# Shaping an antibody against a thioredoxin-like fold

A histidine stood out on one helix of the target, beside two small alanines and within reach of the antibody's heavy chain. The light chain covered a neighbouring strand. The target was a thioredoxin-like fold domain-containing protein from Pseudomonadota, and the binder was an antibody Fv.

Target sequence: MYAEKMNDKTMKLTLIGTGEPLLRLQKRLGCAATELGVTLQLDIEKDPGAVGLRYEQTPAVLAQGRCIVIGLPRTEEIVALLHALPETKAGAQE

Starting design: VH: EVQLVESGGGLVQPGGSLRLSCAASGFTITRYLIHWVRQAPGKGLEWVGLIVASKGLTIYDPKFQDRATISADNSKNTAYLQMNSLRAEDTAVYYCARDEQLVLDYWGQGTLVTVSS VL: DIQMTQSPSSLSASVGDRVTITCRASRDINNFLNWYQQKPGKAPKVLIYYTDNLEEGVPSRFSGSGSGTDYTLTISSLQPEDFATYYCLQFRKFPWTFGQGTKVEIK

Co-folded model of the target and the binder:
């Protein structure tokens, strides 16, 4: 808990999809964020067409407008994928 | 400047083991993913696996999972690949690479492992 | 696992030629594809990421395109320094998989 509180990193993600698959992805994202000690700000977009995706490409996760997840990866895979994203609260991303 | 340096390659007998090192400088490995990729002589690139060094979490290609172990020593800013039960087909140059935003943006020079009787 | 098949396996071309290299994935990879260049005796280096984004410092004669299962790397005007082997890499699913490579030789 205290180590996670020392990491003030917030990740803004958009989840694309509906139904039980979306809820499963959302749960795995939450578990992965807890493992990394980051806070998620989640938006949900139910219409994949609004972000240029087809229904078959859901559930999906976008970070900063770029799709980083399609489908339901295992939680440990999501940990790695989120960890690869740039750090935002520790200063400039560069 | 960002740099990765592999070491620990050499000649091993079939059935042997080897531990390769990937020493990083110019960045802290706990803030990135480190991947291992190999290339048999005259052949293409083959992904072995990765580590999230801050957590010790690893992901492997299943074909290596029973005999490869990726690890890190964060105090030395170094990642490792342990290969066991080596076979002739494991002869390859082994690279480590940094992952930023799912791009392998910096690679080491590679270290050659030769498995022969 | 997702299999990546590159075409051609090798080619020879003259300086100034337009060169096209293709990768076909065994299933939809949703633009999760990077291109790498490897010169003899050197480590690979990234050219193109997420199908069509040019890595900083890479000459503008390189470009990428594609969607679904079919992806293309194009060199608009081949230069002598482009003698290399080119690899695609899918990162849609673990394990990540490379194509088998395309060797480009300059006539």
């Amino acid at each position: 808990m205290y180590a996670e509180k020392m990491n003030d990193k917030t990740m803004k993600l958009t989840l694309i999809g509906t139904g039980e698959p979306l809820l499963r992805l959302q749960k795995r994202l939450g578990c992965a964020a807890t493992e990394l000690g980051v806070t998620l700000q989640l938006d949900i977009e139910k219409d994949p067409g609004a972000v240029g995706l087809r229904y078959e490409q859901t559930p999906a996760v976008l970070a900063q407008g770029r799709c980083i997840v399609i489908g339901l990866p295992r939680t440990e895979e999501i940990v790695a994928l989120l960890h690869a994203l740039p750090e935002t609260k520790a200063g400039a991303q560069e | 400047e960002v740099q990765l340096v592999e070491s620990g390659g050499g000649l091993v007998q079939p059935g042997g083991s080897l531990r390769l090192s990937c020493a990083a400088s110019g960045f802290t490995i706990t803030r990135y993913l480190i991947h291992w990729v190999r290339q048999a002589p005259g052949k293409g690139l083959e992904w072995v696996g990765l580590i999230v060094a801050s957590k010790g979490l690893t992901i492997y290609d299943p074909k290596f999972q029973d005999r490869a172990t990726i690890s890190a020593d964060n105090s030395k800013n170094t990642a490792y690949l342990q290969m066991n039960s080596l076979r002739a087909e494991d002869t390859a140059v082994y690279y480590c690479a940094r992952d930023e935003q799912l791009v392998l943006d910096y690679w080491g020079q590679g270290t050659l492992v030769t498995v022969s009787s | 696992d997702i299999q990546m098949t590159q075409s051609p396996s090798s080619l020879s071309a003259s300086v100034g030629d337009r060169v096209t290299i293709t990768c076909r994935a065994s299933r939809d990879i949703n633009n999760f594809l990077n291109w790498y260049q490897q010169k003899p005796g050197k480590a690979p280096k990234v050219l193109i990421y997420y199908t069509d984004n040019l890595e900083e410092g890479v000459p503008s004669r390189f470009s990428g395109s594609g969607s679904g299962t079919d992806y293309t790397l194009t060199i608009s005007s081949l230069q002598p320094e482009d003698f290399a082997t080119y690899y695609c890499l899918q990162f849609r699913k673990f394990p990540w998989t490379f194509g088998q490579g395309t060797k480009v030789e300059i006539k």

Every structure and binding effect described here was predicted by computation, and none was measured. Antibody residues carry the prefix H: for the heavy chain or L: for the light chain, and residues without a prefix belong to the target. Numbering is sequential along each chain. Each design was made from the best design so far and compared with it, and only improvements were carried forward.

## The heavy chain against the helix

H:p.Leu33Asn was predicted to strengthen binding. In CDR-H1, the leucine had rested against Ala80, His83 and Ala84, whereas the asparagine formed a hydrogen bond to the backbone of Ala80. Elsewhere, H:Arg31 gained packing against Glu87, and H:Leu50 against Ala80. A side chain able to donate a hydrogen bond seemed to suit this spot, where small alanines may leave the helix backbone accessible. This became the best design so far.

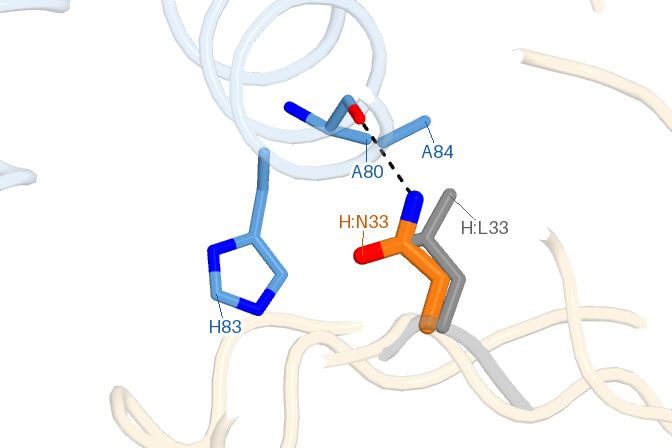
H:p.Leu33Asn, with the old side chain in gray, the new one in orange, and the target's Ala80, His83 and Ala84 in blue. Throughout, dashed lines are the polar contacts of just the one model drawn; the text goes by what most predictions agree on, which may be fewer bonds.

H:p.Ile59Tyr was predicted to be strongly deleterious. The CDR-H2 isoleucine had lain against Glu77, but with tyrosine the complex could not be modelled with confidence. The ring may have been too bulky, although there were no reliable new contacts to confirm this.

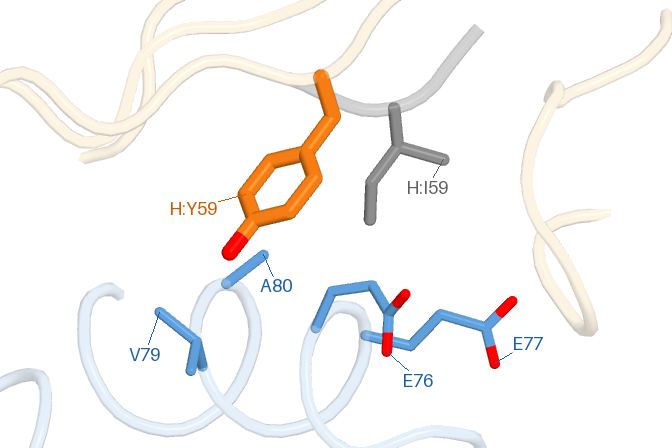
H:p.Ile59Tyr beside the target's Glu76, Glu77, Val79 and Ala80.

## The light chain along the strand

Weaker binding was predicted for L:p.Tyr50Leu. Both side chains lay against Arg66 from this CDR-L2 position. Meanwhile, L:Asn30 gained a hydrogen bond to Gln57, and H:Arg31 lost its packing against Glu87. These contacts did not clearly explain the result, though a purely aliphatic side chain may be a poorer partner for arginine's charged group.

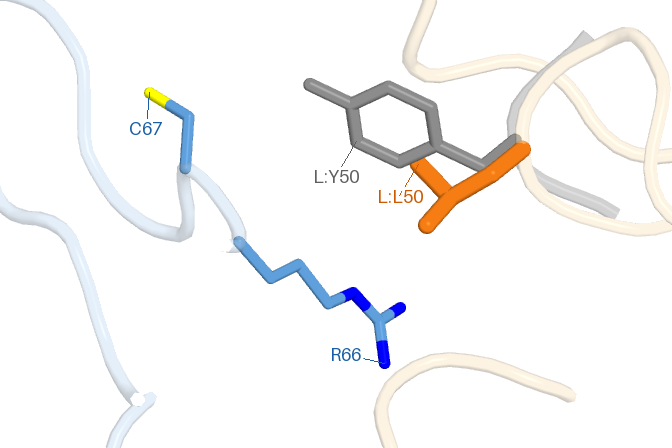
L:p.Tyr50Leu with Arg66 and Cys67 of the target.

The paired CDR-L3 replacements L:p.Arg92Leu/L:p.Trp96Tyr were predicted to be neutral. The leucine still lay against Ile70 but lacked the arginine's hydrogen bond to that residue's backbone. The tyrosine grazed Leu81, where the tryptophan had made no lasting target contact, and L:Asn30 gained a hydrogen bond to Gln57. Small gains and losses may have cancelled, and the pair was not kept.

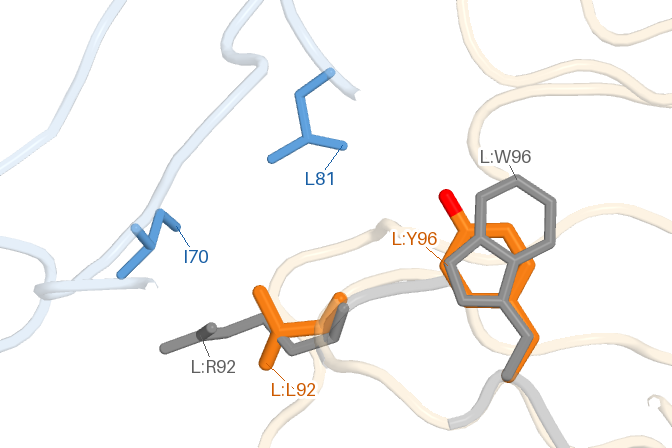
L:p.Arg92Leu/L:p.Trp96Tyr near the target's Ile70 and Leu81.

## Around the helix and the loop beyond it

H:p.Asn33Asp was predicted to weaken binding. The aspartate touched Ala80 and hydrogen-bonded to His83, but the bond to the Ala80 backbone was gone. The two side chains are almost the same size, yet only the amide can ordinarily donate a hydrogen bond to a backbone carbonyl. That difference plausibly explained why asparagine outperformed both aspartate and leucine.

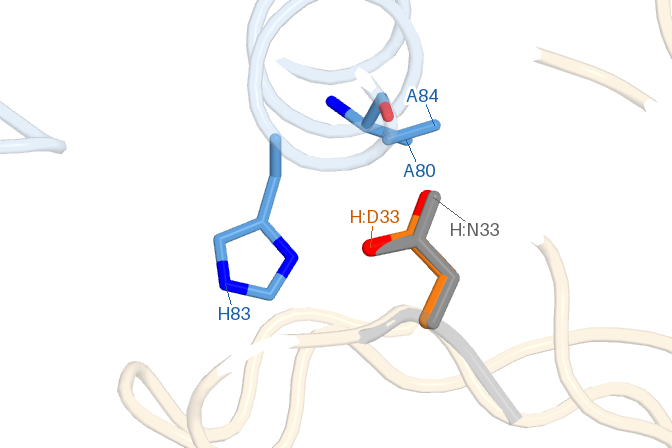
H:p.Asn33Asp alongside target residues Ala80, His83 and Ala84.

For H:p.Arg31Tyr/L:p.Tyr49Gln, the predicted effect was neutral. The CDR-H1 arginine had formed a salt bridge with Glu87, leaned on Pro86 and Glu87, and hydrogen-bonded to the backbones of His83 and Leu85. The tyrosine lay against Lys89 and Ala92 instead, and H:Tyr32 also reached Lys89. In the framework, L:Gln49 turned a glancing contact with Arg66 into a hydrogen bond. Elsewhere, H:Lys55 lost its contact with Leu36. One set of interactions apparently substituted for another, and neither replacement was retained.

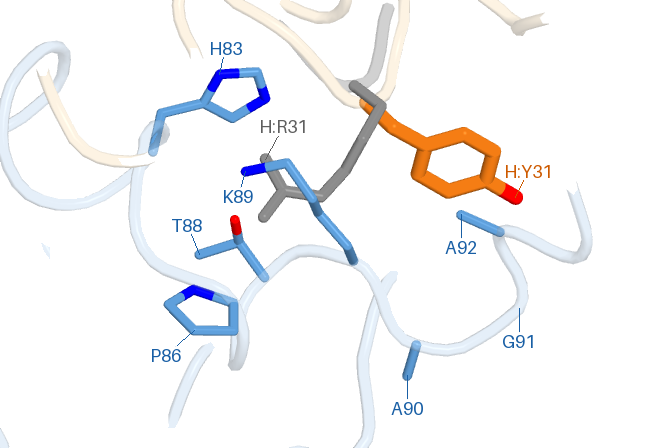
H:p.Arg31Tyr with target residues including His83, Pro86, Lys89 and Ala92.

H:p.Ile59Val was predicted to be deleterious. Valine still met Glu77, so no lost partner accounted for the decline, but with one carbon fewer it may have filled the space less well. Together with the tyrosine result, this suggested a narrow size preference centred on isoleucine.

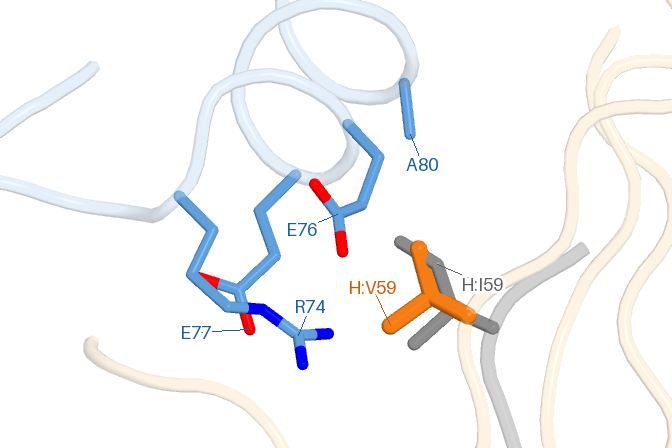
H:p.Ile59Val among the target's Arg74, Glu76, Glu77 and Ala80.

H:p.Tyr32Arg/H:p.Leu50Ile left predicted binding essentially unchanged. In CDR-H1, the arginine only brushed His83, as the tyrosine had. In CDR-H2, the isoleucine made a fainter contact with Ala80 than the leucine. Neither added a substantial interaction, and the pair was set aside.

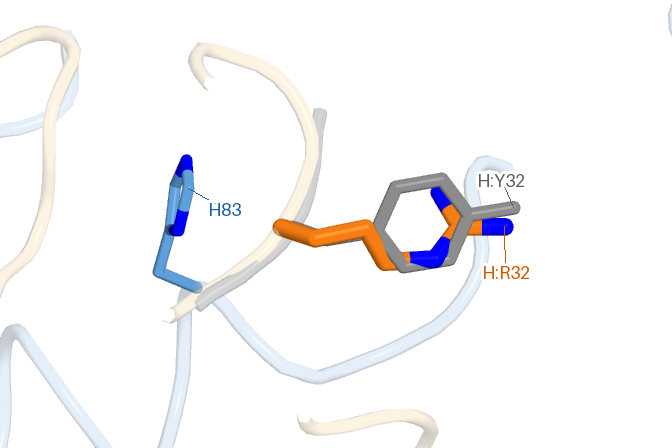
H:p.Tyr32Arg and the target's His83.

## Side chains spanning helix and strand

H:p.Leu57Val/L:p.Phe94Tyr was predicted to weaken binding greatly. The CDR-H2 leucine had rested on Glu76 and Val79, while the shorter valine only skimmed these and Glu35. In CDR-L3, the tyrosine preserved the phenylalanine's contact with Glu77 but lost the one with Leu81. H:Val52 picked up a contact with Val79. Poorer packing at both replaced positions was a plausible cause, but their shares could not be separated.

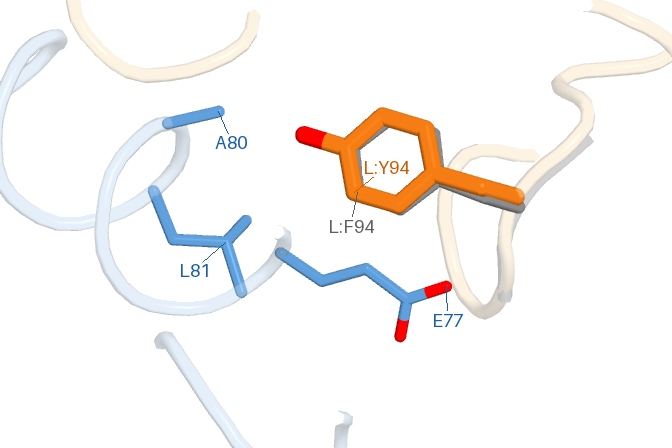
L:p.Phe94Tyr beside Glu77, Ala80 and Leu81 of the target.

A deleterious effect was predicted for L:p.Phe32Asn. The CDR-L1 ring had covered Cys67, Ile68 and Ile70, whereas the asparagine scarcely reached Cys67. L:Arg92 also lost its hydrogen bond to the Ile70 backbone, and H:Arg31 its packing against Glu87. This hydrophobic stretch of strand appeared to need a broad nonpolar surface, which a small amide could not supply.

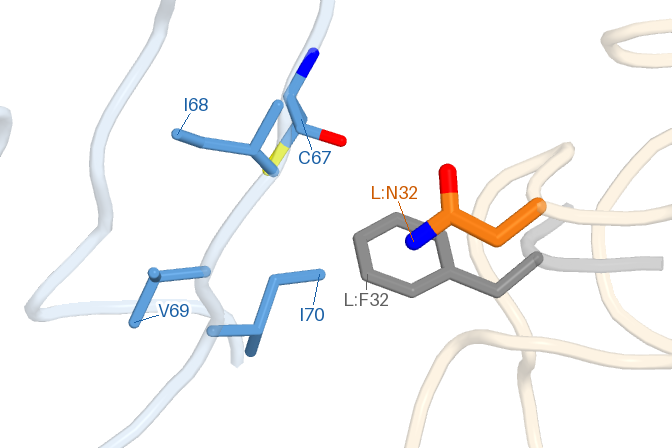
L:p.Phe32Asn with the target's Cys67, Ile68, Val69 and Ile70.

H:p.Glu100Tyr/L:p.Asn30Tyr was predicted to be beneficial. The CDR-H3 glutamate had made only slight contact with Ala84, and its replacement settled against Pro86. In CDR-L1, the asparagine had lain against Ile70, and the tyrosine spanned both Ile70 and Gln57. Aromatic rings often pack well against proline and aliphatic side chains, so broader coverage probably helped, though neither replacement could be credited alone. Both joined H:Asn33 in the best design so far.

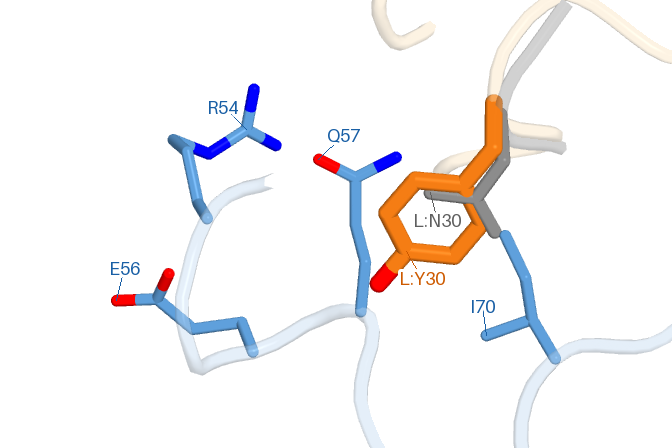
L:p.Asn30Tyr near target residues Arg54, Glu56, Gln57 and Ile70.

H:p.Leu50Asp/L:p.Tyr30Phe was predicted to be severely deleterious. The leucine had contacted Ala80, and the tyrosine Gln57 and Ile70, but the new design yielded no dependable bound arrangement. Burying a charge beside alanine may have been costly. A contribution from the missing tyrosine hydroxyl could not be excluded.

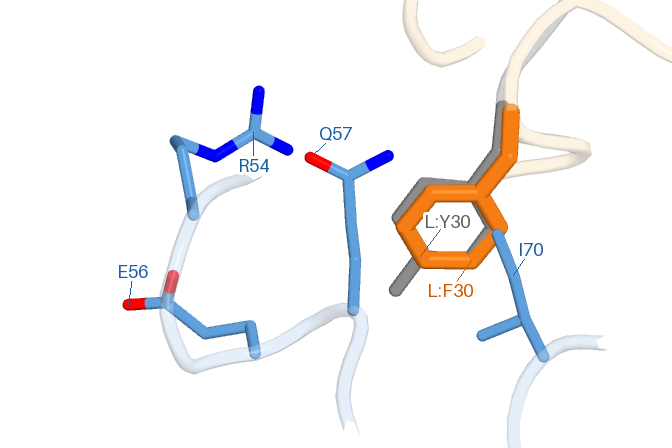
L:p.Tyr30Phe superimposed on the earlier design's pose, with the target's Arg54, Glu56, Gln57 and Ile70.

## The CDR-H2 and CDR-L2 contacts

With H:p.Leu57Tyr, binding was predicted to weaken. The tyrosine maintained the contacts with Glu76 and Val79 and added both packing and a hydrogen bond to Glu35. H:Val52 also reached Val79, and H:Ser54 hydrogen-bonded to His83. These gains did not explain the outcome, a reminder that more contacts need not mean a better design.

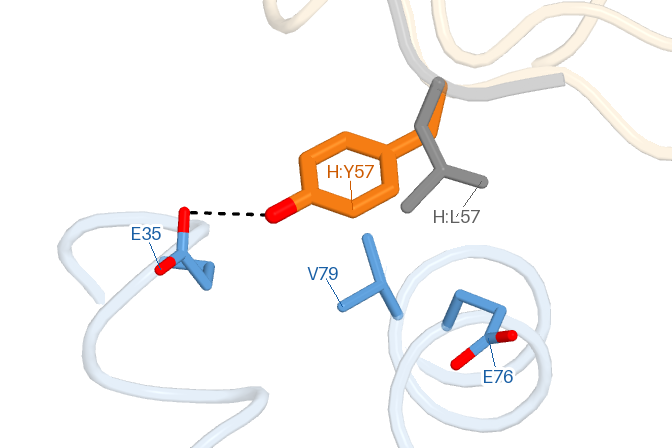
H:p.Leu57Tyr alongside the target's Glu35, Glu76 and Val79.

L:p.Tyr50Asp was predicted to be neutral. In the best design so far, the tyrosine lay against Arg66 and hydrogen-bonded to the Cys67 backbone. The aspartate exchanged these contacts for a salt bridge with Arg66, while H:Gln101 gained a backbone hydrogen bond to Arg66 and L:Phe32 reached Val69. Charge pairing may have compensated for the ring in a way that leucine could not. The replacement was not carried forward.

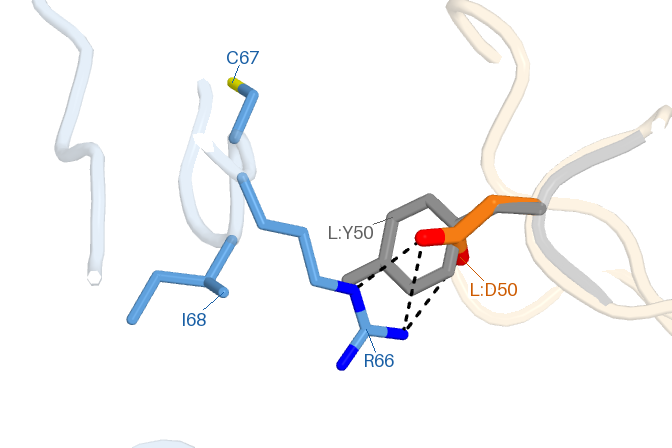
L:p.Tyr50Asp next to Arg66, Cys67 and Ile68 of the target.

The prediction for H:p.Val52Asn/L:p.Tyr50Phe was weaker binding. The CDR-H2 valine had touched Ala80 and His83, and the asparagine retained only His83. The phenylalanine stayed against Arg66 but lacked the hydrogen bond to the Cys67 backbone. H:Asn33, which by then also hydrogen-bonded to His83, traded that bond for simple packing. Any of these losses could have contributed.

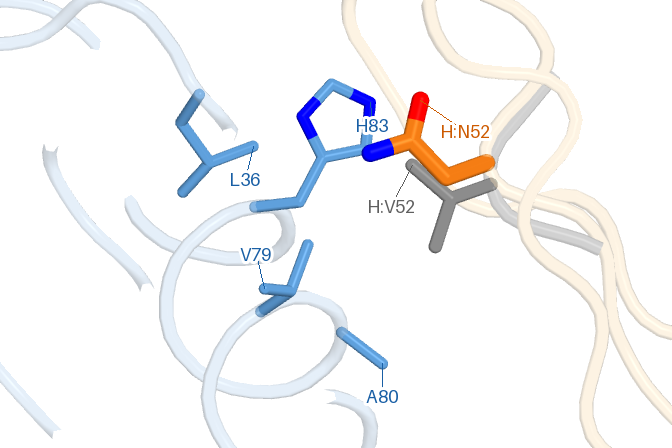
H:p.Val52Asn with the target's Leu36, Val79, Ala80 and His83.

## The interface as a whole

The best design overall carried H:p.Leu33Asn/H:p.Glu100Tyr/L:p.Asn30Tyr. It was predicted to bind more strongly than the starting design, and its interface was modelled with confidence.

Final design: VH: EVQLVESGGGLVQPGGSLRLSCAASGFTITRYNIHWVRQAPGKGLEWVGLIVASKGLTIYDPKFQDRATISADNSKNTAYLQMNSLRAEDTAVYYCARDYQLVLDYWGQGTLVTVSS VL: DIQMTQSPSSLSASVGDRVTITCRASRDIYNFLNWYQQKPGKAPKVLIYYTDNLEEGVPSRFSGSGSGTDYTLTISSLQPEDFATYYCLQFRKFPWTFGQGTKVEIK

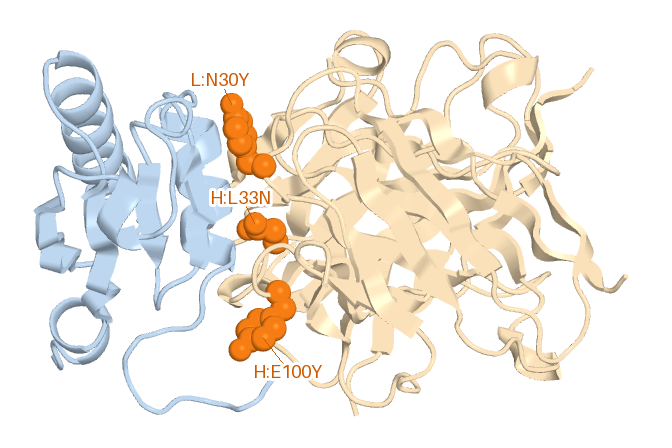
The whole final complex, with the target in pale blue, the binder in pale orange, and side chains that differ from the start as orange spheres.

Along the helix, the predictions favored an amide at H:33, able to hydrogen-bond to the Ala80 backbone and His83, amid nonpolar side chains. These were H:Leu50 and H:Val52 over Ala80, H:Leu57 over Val79, H:Ile59 against Glu77, and L:Phe94 and H:Leu102 over Leu81. Along the strand, they favored a hydrophobic ring at L:32, and either tyrosine or aspartate at L:50 facing Arg66. Tyrosines at H:100 and L:30 were favored as a pair. Salt bridges from H:Arg31 to Glu87 and from L:Asp28 to Arg54 flanked the site, although the former was exchanged without net cost in one paired design and the latter was never tested.

The predictions argued against aspartate at H:33, valine or tyrosine at H:59, tyrosine at H:57, asparagine at L:32 and leucine at L:50. Less certainly, because these replacements came in pairs, they also discouraged a charge at H:50, a shorter side chain at H:57, added polarity at H:52 or L:94, and removal of the tyrosine hydroxyl at L:30 or L:50.